# Reading an antibody interface with a bacterial sulfur carrier

The starting design is an antibody Fv whose heavy-chain and light-chain loops sit against strands and loops of the molybdopterin synthase sulfur carrier subunit from Gammaproteobacteria.

Target sequence: MIKVLFFGRLGDIAGAEERKVSVPEQVRTVDDLRQLLGEDGEALAKALNEPQVMVAVNQDLVEWDHVFEDEDEVAFLPPVTGG

Starting design: VH: EVQLVESGGGLVQPGGSLRLSCAASGYIFTESFIHWVRQAPGKGLEWIGGIDLIYGVRIFSPKFKGRFTISADTSKNTAYLQMNSLRAEDTAVYYCARVLVEVMDHYWGQGTLVTVSS VL: DIQMTQSPSSLSASVGDRVTITCRASSSDEYADYHWYQQKPGKAPKLLIYSDDNLASGVPSRFSGSRSGTDFTLTISSLQPEDFATYYCQQYDYIWTFGQGTKVEIK

Modelled complex:
């Protein structure tokens, strides 16, 4: 189980600022998680895949190939300029 | 409208530690980061890192990761820069700065001097 | 890592001169904003130009900014005595990158 946070307008698009997510074993990187979350709808998939979107794990920005652990907090940050 | 005030600077010996504060005041209605920037005497501006005051998400320049840490107290609208294992080359004026993108406001504090010397 | 290469490092000019300072970003991050700052000795930097070419509040109209790809230009159309200062370009995103600065001195 992991906690997912959606900052700024990403929360509006996701319909919540926070979700608790059970992840399949094959979802290992934050990029994998982005793809899993995008299966919920085209609007969220498009928003999370915008080039300037950043990701943090336990409050530190990471690269998209970062492997998260169980009980991690993963946050998606929108573009700083509002895109 | 927004004011930033740095504090906690002073003289410290090499190998020592120091904690700087950046107190923000005024109207804040959007998400933003507080950034730390330093300037050694006669040198240019050097970005250290930043923190989101609401969720505490951090980013660092690779140069400072490990020795410096950034934290926030959201109830006090204050960011902190913890500096450890200080060296003479860390002597600088330390600024905090905030950008509120939705209102295009840019605020810098007055700076606080850190001198690392025997 | 982004580098902002600022040119020249220093210049001498007379009051009334047209001054041009350039900055080149090492990366093609077309989505980042780019800012210009003025700094006088003993003072914090002051925003002059934000988002490539927008004049910050209270900044005289003799200052202007422009962008061509990864090349950024600050222009002072007619230099005034109060414009002798150091100028910095900045790539603005979650990560901040400053140019090394350009000192403008009186000739």
């Amino acid at each position: 189980m992991i906690k997912v946070l959606f900052f700024g307008r990403l929360g509006d698009i996701a319909g919540a600022e926070e979700r608790k997510v059970s992840v399949p074993e094959q979802v290992r990187t934050v990029d994998d998680l982005r793809q899993l979350l995008g299966e919920d709808g085209e609007a969220l998939a498009k928003a999370l895949n915008e080039p300037q979107v950043m990701v943090a794990v336990n409050q530190d920005l990471v690269e998209w190939d970062h492997v998260f652990e169980d009980e991690d907090e993963v946050a998606f940050l929108p573009p700083v300029t509002g895109g | 409208e927004v004011q930033l005030v740095e504090s906690g600077g002073g003289l410290v010996q090499p190998g020592g530690s120091l904690r700087l504060s950046c107190a923000a005041s005024g109207y804040i209605f959007t998400e933003s980061f507080i950034h730390w920037v330093r300037q050694a005497p006669g040198k240019g501006l050097e970005w250290i890192g930043g923190i989101d005051l609401i969720y505490g998400v951090r980013i660092f320049s690779p140069k400072f990761k490990g020795r410096f840490t950034i934290s926030a107290d959201t109830s006090k609208n204050t960011a902190y820069l913890q500096m450890n294992s200080l060296r003479a080359e860390d002597t600088a004026v330390y600024y905090c700065a905030r950008v509120l993108v939705e209102v295009m406001d840019h605020y810098w504090g007055q700076g606080t001097l850190v001198t690392v010397s025997s | 890592d982004i580098q902002m290469t600022q040119s020249p490092s220093s210049l001498s000019a007379s009051v009334g001169d047209r001054v041009t300072i350039t900055c080149r970003a090492s990366s093609s991050d077309e989505y980042a904003d780019y800012h210009w700052y003025q700094q006088k000795p003993g003072k914090a930097p002051k925003l002059l130009i934000y988002s490539d070419d927008n004049l910050a509040s209270g900044v005289p109209s003799r200052f202007s900014g422009s962008r061509s790809g990864t090349d950024f230009t600050l222009t002072i159309s007619s230099l005034q005595p109060e414009d002798f200062a150091t100028y910095y370009c900045q790539q603005y995103d979650y990560i901040w990158t400053f140019g090394q600065g350009t000192k403008v001195e009186i000739k």

Residues are numbered sequentially along each chain, not by an antibody convention. All structures and effects described here are computed predictions about the interface, and none is measured.

In CDR-H2, heavy-chain Tyr55 and Val57 lie against target Phe7, Arg58 runs alongside target Gln59 to Leu61, and Ile59 rests on target Leu61. Heavy-chain Phe33 meets target Leu77. Light-chain Tyr31 covers target Pro51 and Gln52, Asp33 meets target Thr81, and Tyr92 meets target Val80. Light-chain Tyr94 lies across target Met54, Leu77 and Val80.

Each variant is built on and compared with the incumbent, the best design so far.

## CDR-H2 and CDR-L3

What happens with heavy-chain Tyr55Phe / light-chain Tyr94Met?

Result: The variant is predicted to bind worse, and no reliable pose emerges. In the incumbent, Tyr55 contacts target Phe7 and its backbone hydrogen-bonds to target Gln59, while Tyr94 adds to its packing a hydrogen bond to the backbone of target Pro78. Both substitutions remove a hydroxyl, and methionine also gives up the ring. Either could be responsible.

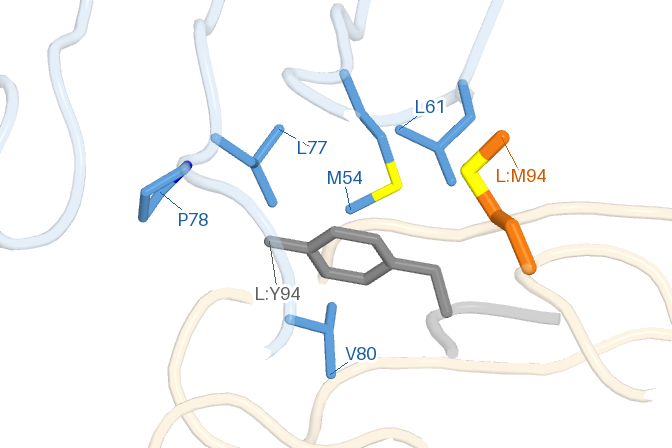
Light-chain Tyr94Met, with the old side chain in gray, the new one in orange, and target Met54, Leu61, Leu77, Pro78 and Val80 in blue. Each close-up shows one of several predicted models, with close polar atoms joined by dashes; only those that persist from model to model count as bonds in the text.

How does heavy-chain Gly56Asp / light-chain Tyr94Phe fare?

Result: It comes out behind in the prediction, with its placement uncertain. Phenylalanine keeps the ring but cannot hydrogen-bond to target Pro78. Aspartate adds charge where glycine only grazed target Gln59, so the hydroxyl's importance cannot be judged separately.

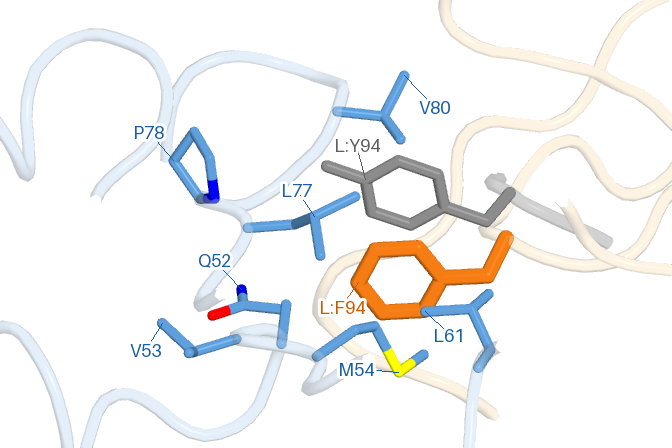
Light-chain Tyr94Phe laid onto the earlier design's pose, beside target Met54, Leu77, Pro78 and Val80.

What follows from the neighboring light-chain substitutions Asp93Met / Tyr94Gln?

Result: Predicted affinity decreases, and the binder cannot be placed with confidence. Asp93 only brushed target Met54 and Val80. Methionine is more hydrophobic, but it may not make up for putting a flexible, polar glutamine in place of the adjacent ring.

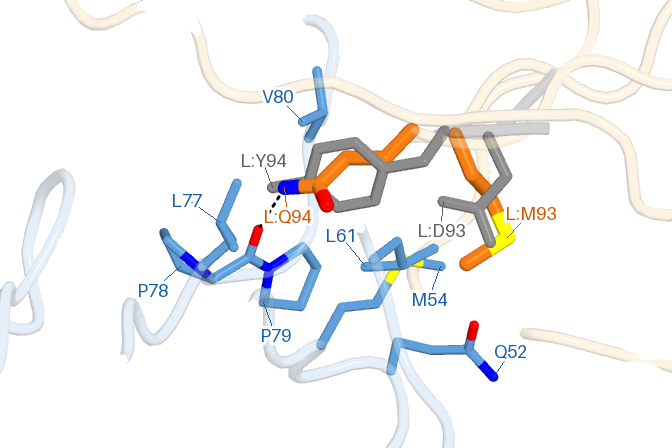
Light-chain Asp93Met / Tyr94Gln near target Met54, Leu77, Pro78 and Val80.

What is the effect of heavy-chain Arg58Thr / light-chain Asp93Phe?

Result: The pair is predicted to be damaging and yields no dependable pose. Arg58 forms a salt bridge with target Asp60 and pairs its backbone with those of target Gln59 and Leu61. Short, neutral threonine cannot make that bridge, though the bulky phenylalanine may contribute too.

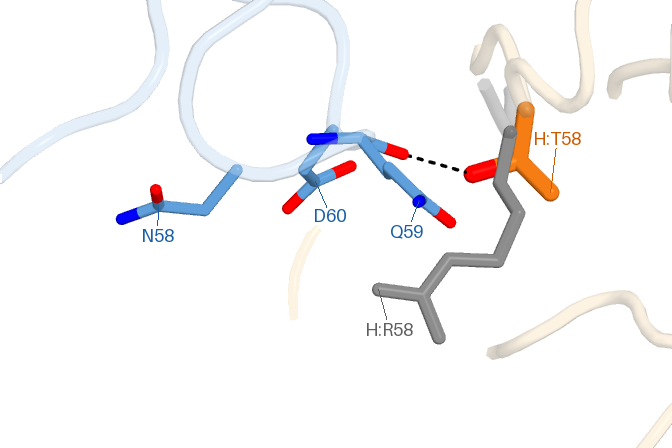
Heavy-chain Arg58Thr beside target Asn58, Gln59 and Asp60.

## CDR-H1

What does heavy-chain Glu31Ser do?

Result: Predicted binding is essentially unchanged. Glutamate skimmed target Phe7 and Gly8, and serine makes no lasting contact. Elsewhere, light-chain Tyr31 gains a backbone hydrogen bond to target Gln52, while heavy-chain Arg58 loses its own to target Leu61. The glutamate appears to contribute little, and the incumbent stays.

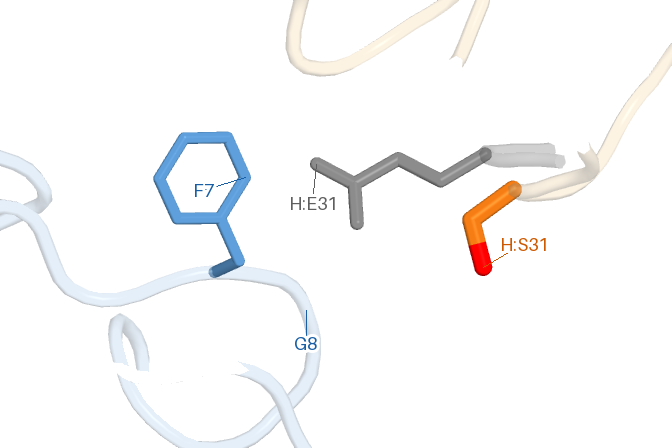
Heavy-chain Glu31Ser near target Phe7 and Gly8.

## Back to CDR-H2 and CDR-L3

How does heavy-chain Ile59Met / light-chain Tyr94Asn compare?

Result: It is predicted to be tolerated, about level with the incumbent, which is retained. The pose shifts. Methionine keeps isoleucine's contact with target Leu61, and asparagine meets target Met54 and Leu61 without tyrosine's hydrogen bond to Pro78. Heavy-chain Tyr55 picks up target Leu77 but loses its bond to Gln59, and heavy-chain Val57 leaves target Phe7. This rearrangement may compensate for the missing ring.

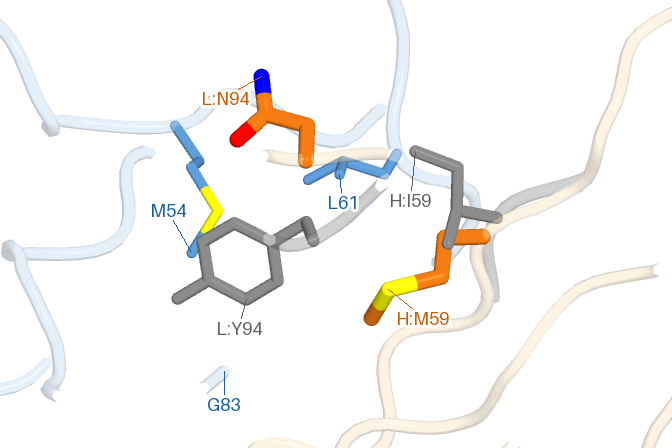
Light-chain Tyr94Asn / heavy-chain Ile59Met, with the old binder laid onto the new pose, near target Met54, Leu61 and Gly83.

What about light-chain Asp93Phe / Tyr94Ala?

Result: These substitutions are predicted to impair binding, leaving the pose unresolved. Alanine is too small to span target Met54, Leu77 and Val80. A ring placed one position earlier does not rescue the design and may itself fit poorly.

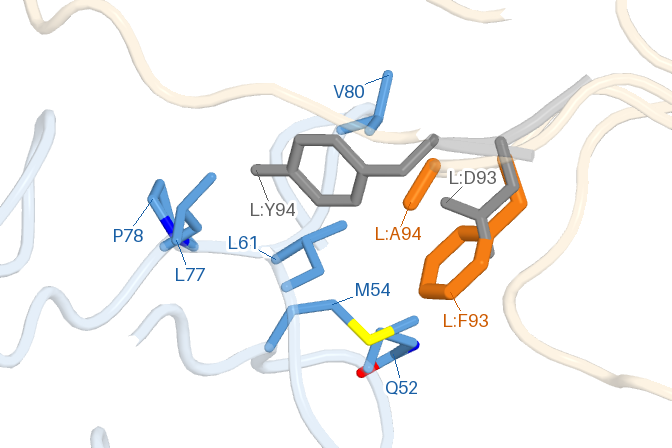
Light-chain Asp93Phe / Tyr94Ala laid onto the earlier design's pose, near target Met54, Leu77 and Val80.

Where does heavy-chain Tyr55Leu / Gly56Ser leave the design?

Result: The variant falls behind in the prediction and has no trustworthy pose. Leucine removes the aromatic partner of target Phe7, while serine restricts the flexible backbone next to target Gln59. Either change could unsettle the loop.

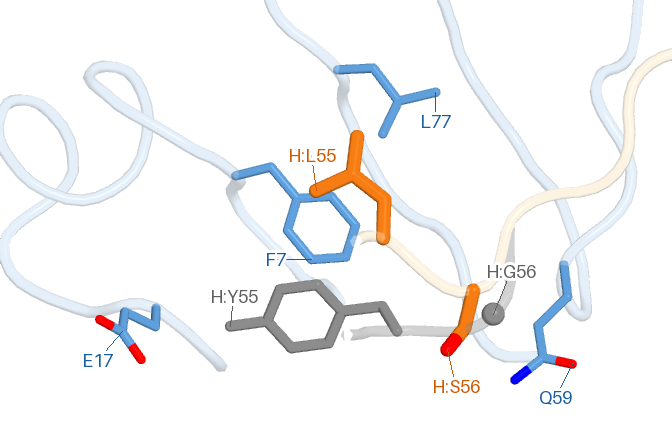
Heavy-chain Tyr55Leu / Gly56Ser near target Phe7, Gln59 and Leu77.

What comes of heavy-chain Tyr55His / light-chain Asp93Glu?

Result: Binding is predicted to worsen, again without a well-defined placement. Histidine offers target Phe7 a smaller, more polar ring, and glutamate extends a negative charge near hydrophobic target Met54 and Val80. Their separate effects are unknown.

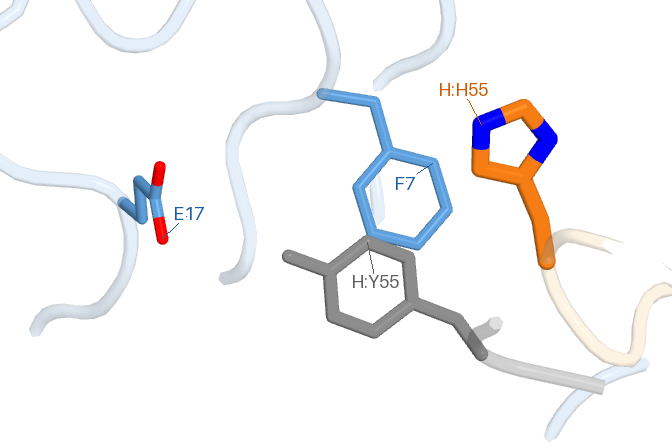
Heavy-chain Tyr55His beside target Phe7 and Glu17.

What does heavy-chain Gly56Gln do alone?

Result: The prediction is about even, so the incumbent stands. Like glycine, glutamine only grazes target Gln59. Heavy-chain Tyr55 trades its hydrogen bond to that residue for packing on target Leu77 and Pro78, heavy-chain Val57 leaves target Phe7, and light-chain Tyr31 gains a backbone hydrogen bond to target Gln52. Glycine is evidently not required, which suggests that the earlier losses involving this position came from the particular replacement or its companion substitution.

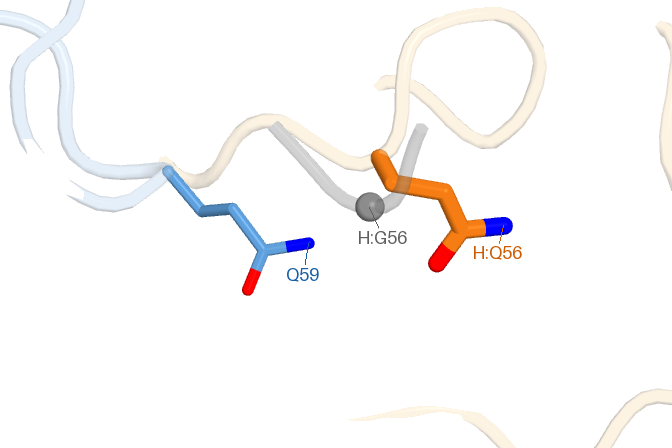
Heavy-chain Gly56Gln beside target Gln59.

## The heavy-chain loops

How does heavy-chain Phe33His, in CDR-H1, fare?

Result: It is predicted to bind better and becomes the incumbent. Phenylalanine lay against target Leu77, whereas histidine meets target Val80. Heavy-chain Tyr55 now reaches target Leu77 and Pro78, and heavy-chain Arg58 adds packing against target Gln59. The Tyr55 hydrogen bond and the heavy-chain Val57 contact with target Phe7 are lost. The smaller ring may let the loops settle more closely, but similar Tyr55 changes accompanied Gly56Gln without benefit, so they cannot be the whole explanation.

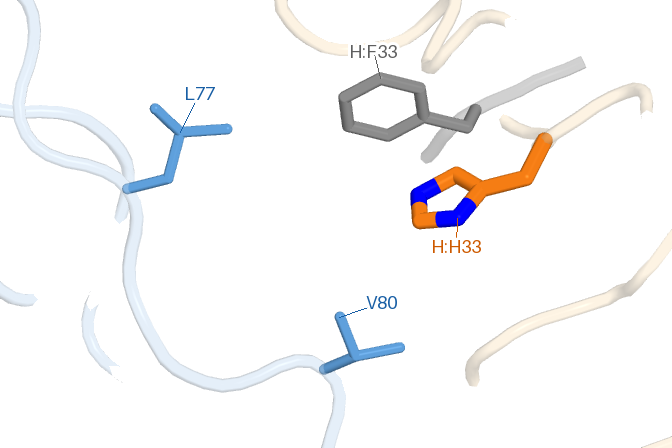
Heavy-chain Phe33His with target Leu77 and Val80.

What does heavy-chain Arg58Thr do as a single substitution?

Result: Predicted affinity decreases sharply, and no credible pose remains. Arginine supplied backbone pairing, packing against target Gln59 and the salt bridge to target Asp60. Threonine could in principle keep the backbone bonds, so the loss probably reflects arginine's reach and positive charge.

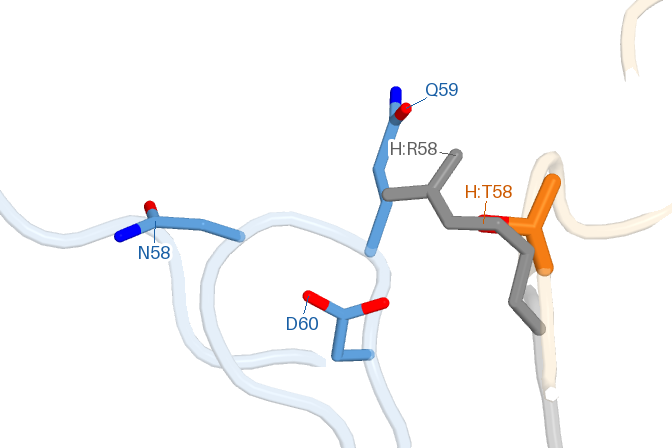
Heavy-chain Arg58Thr in the design carrying His33, beside target Asn58, Gln59 and Asp60.

## The light-chain loops and the periphery

What is the effect of light-chain Asp29His / Tyr92Leu, in CDR-L1 and CDR-L3?

Result: The pair is predicted to be severely damaging, with the binder's position left uncertain. Asp29 hydrogen-bonded to target Gln52, and Tyr92 lay against target Val80. Histidine changes the charge and geometry of the first contact, and leucine replaces the flat ring at the second. Either or both may matter.

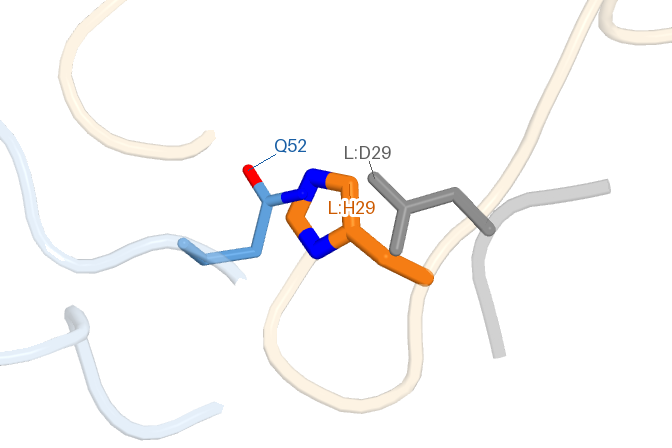
Light-chain Asp29His beside target Gln52.

What is the effect of light-chain Tyr92Phe / Ile95Leu, both in CDR-L3?

Result: The variant comes out far ahead in the prediction and takes over as incumbent. Phenylalanine preserves the ring against target Val80 while shedding a hydroxyl, which plausibly suits a nonpolar neighbor. Leucine lightly touches target Leu61, where isoleucine had no stable contact, and heavy-chain Tyr55 loses target Leu77. These modest changes do not fully explain so large a gain, and neither substitution can be credited alone.

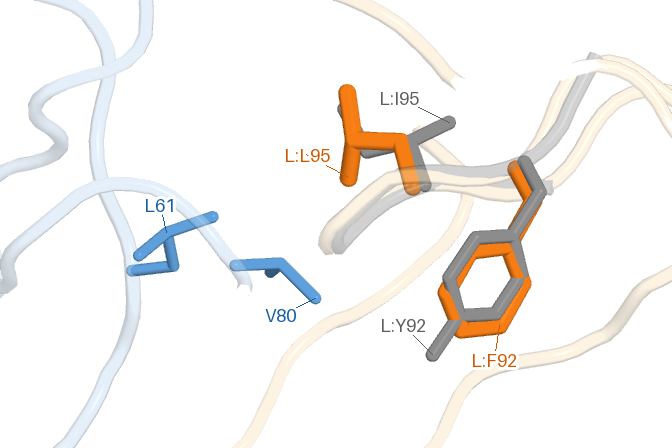
Light-chain Tyr92Phe / Ile95Leu with target Leu61 and Val80.

What happens with heavy-chain Ile28Thr / light-chain Ala56Asp, in CDR-H1 and CDR-L2?

Result: Together they are predicted to improve binding, and both are carried forward. Each position becomes more polar, but neither holds a steady contact with the target before or after. The contacts do not explain the gain.

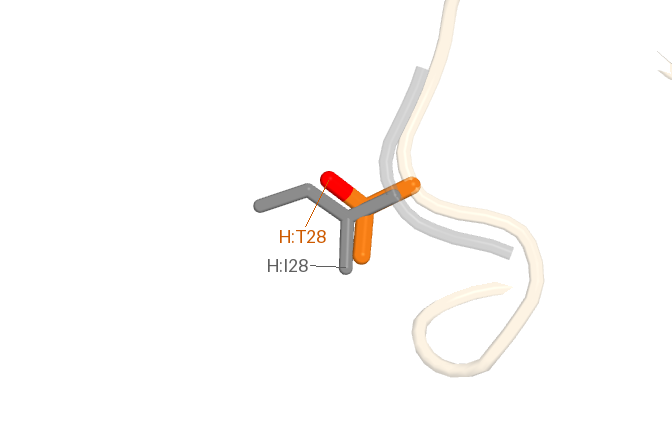
Heavy-chain Ile28Thr, with no target residue close enough to be drawn.

## The interface as a whole

The best design carries heavy-chain Ile28Thr / Phe33His and light-chain Ala56Asp / Tyr92Phe / Ile95Leu. It is predicted to bind far better than the start, with a confidently modelled interface.

Final design: VH: EVQLVESGGGLVQPGGSLRLSCAASGYTFTESHIHWVRQAPGKGLEWIGGIDLIYGVRIFSPKFKGRFTISADTSKNTAYLQMNSLRAEDTAVYYCARVLVEVMDHYWGQGTLVTVSS VL: DIQMTQSPSSLSASVGDRVTITCRASSSDEYADYHWYQQKPGKAPKLLIYSDDNLDSGVPSRFSGSRSGTDFTLTISSLQPEDFATYYCQQFDYLWTFGQGTKVEIK

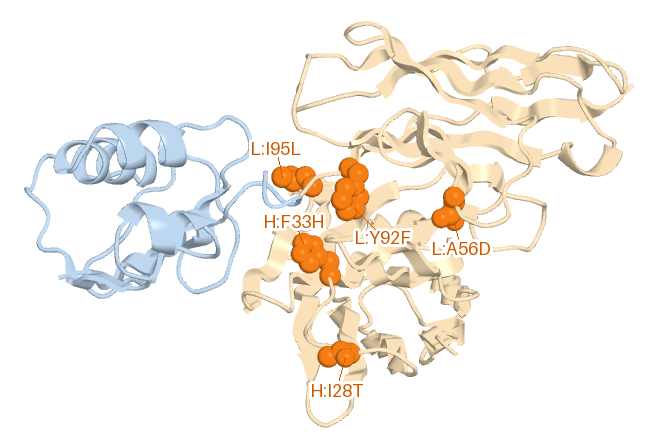
The final complex, with the target in pale blue, the binder in pale orange, and side chains that differ from the start as orange spheres.

Above all, the predictions favor a long, positive side chain at heavy-chain position 58. Arginine there bridges to target Asp60, hydrogen-bonds to the backbone of target Asn58 and pairs with the backbone of target Gln59 and Leu61.

They also favor covering the target's hydrophobic surface. In the final model, heavy-chain Tyr55 meets target Phe7 and Pro78, Val57 meets target Ala56, Leu61 and Leu77, and Ile59 meets target Leu61. Heavy-chain Val101 and light-chain Phe92 both contact target Val80. Light-chain Tyr94 spans target Met54, Leu77 and Val80 while hydrogen-bonding to the Pro78 backbone. At the polar edge, light-chain Asp29 hydrogen-bonds to target Gln52, and Tyr31 covers target Pro51 and Gln52.

Histidine is favored over phenylalanine at heavy-chain position 33, as is the light-chain Phe92 and Leu95 combination over the original pair. Heavy-chain positions 31 and 56 tolerate serine and glutamine, respectively.

The clearest thing to avoid is shortening and neutralizing heavy-chain Arg58. The predictions also discourage replacing heavy-chain Tyr55 or light-chain Asp29, Asp93 or Tyr94, or removing the ring at light-chain position 92. Those warnings rest only on paired substitutions, and asparagine at light-chain position 94 is tolerated alongside heavy-chain Met59 in a shifted pose.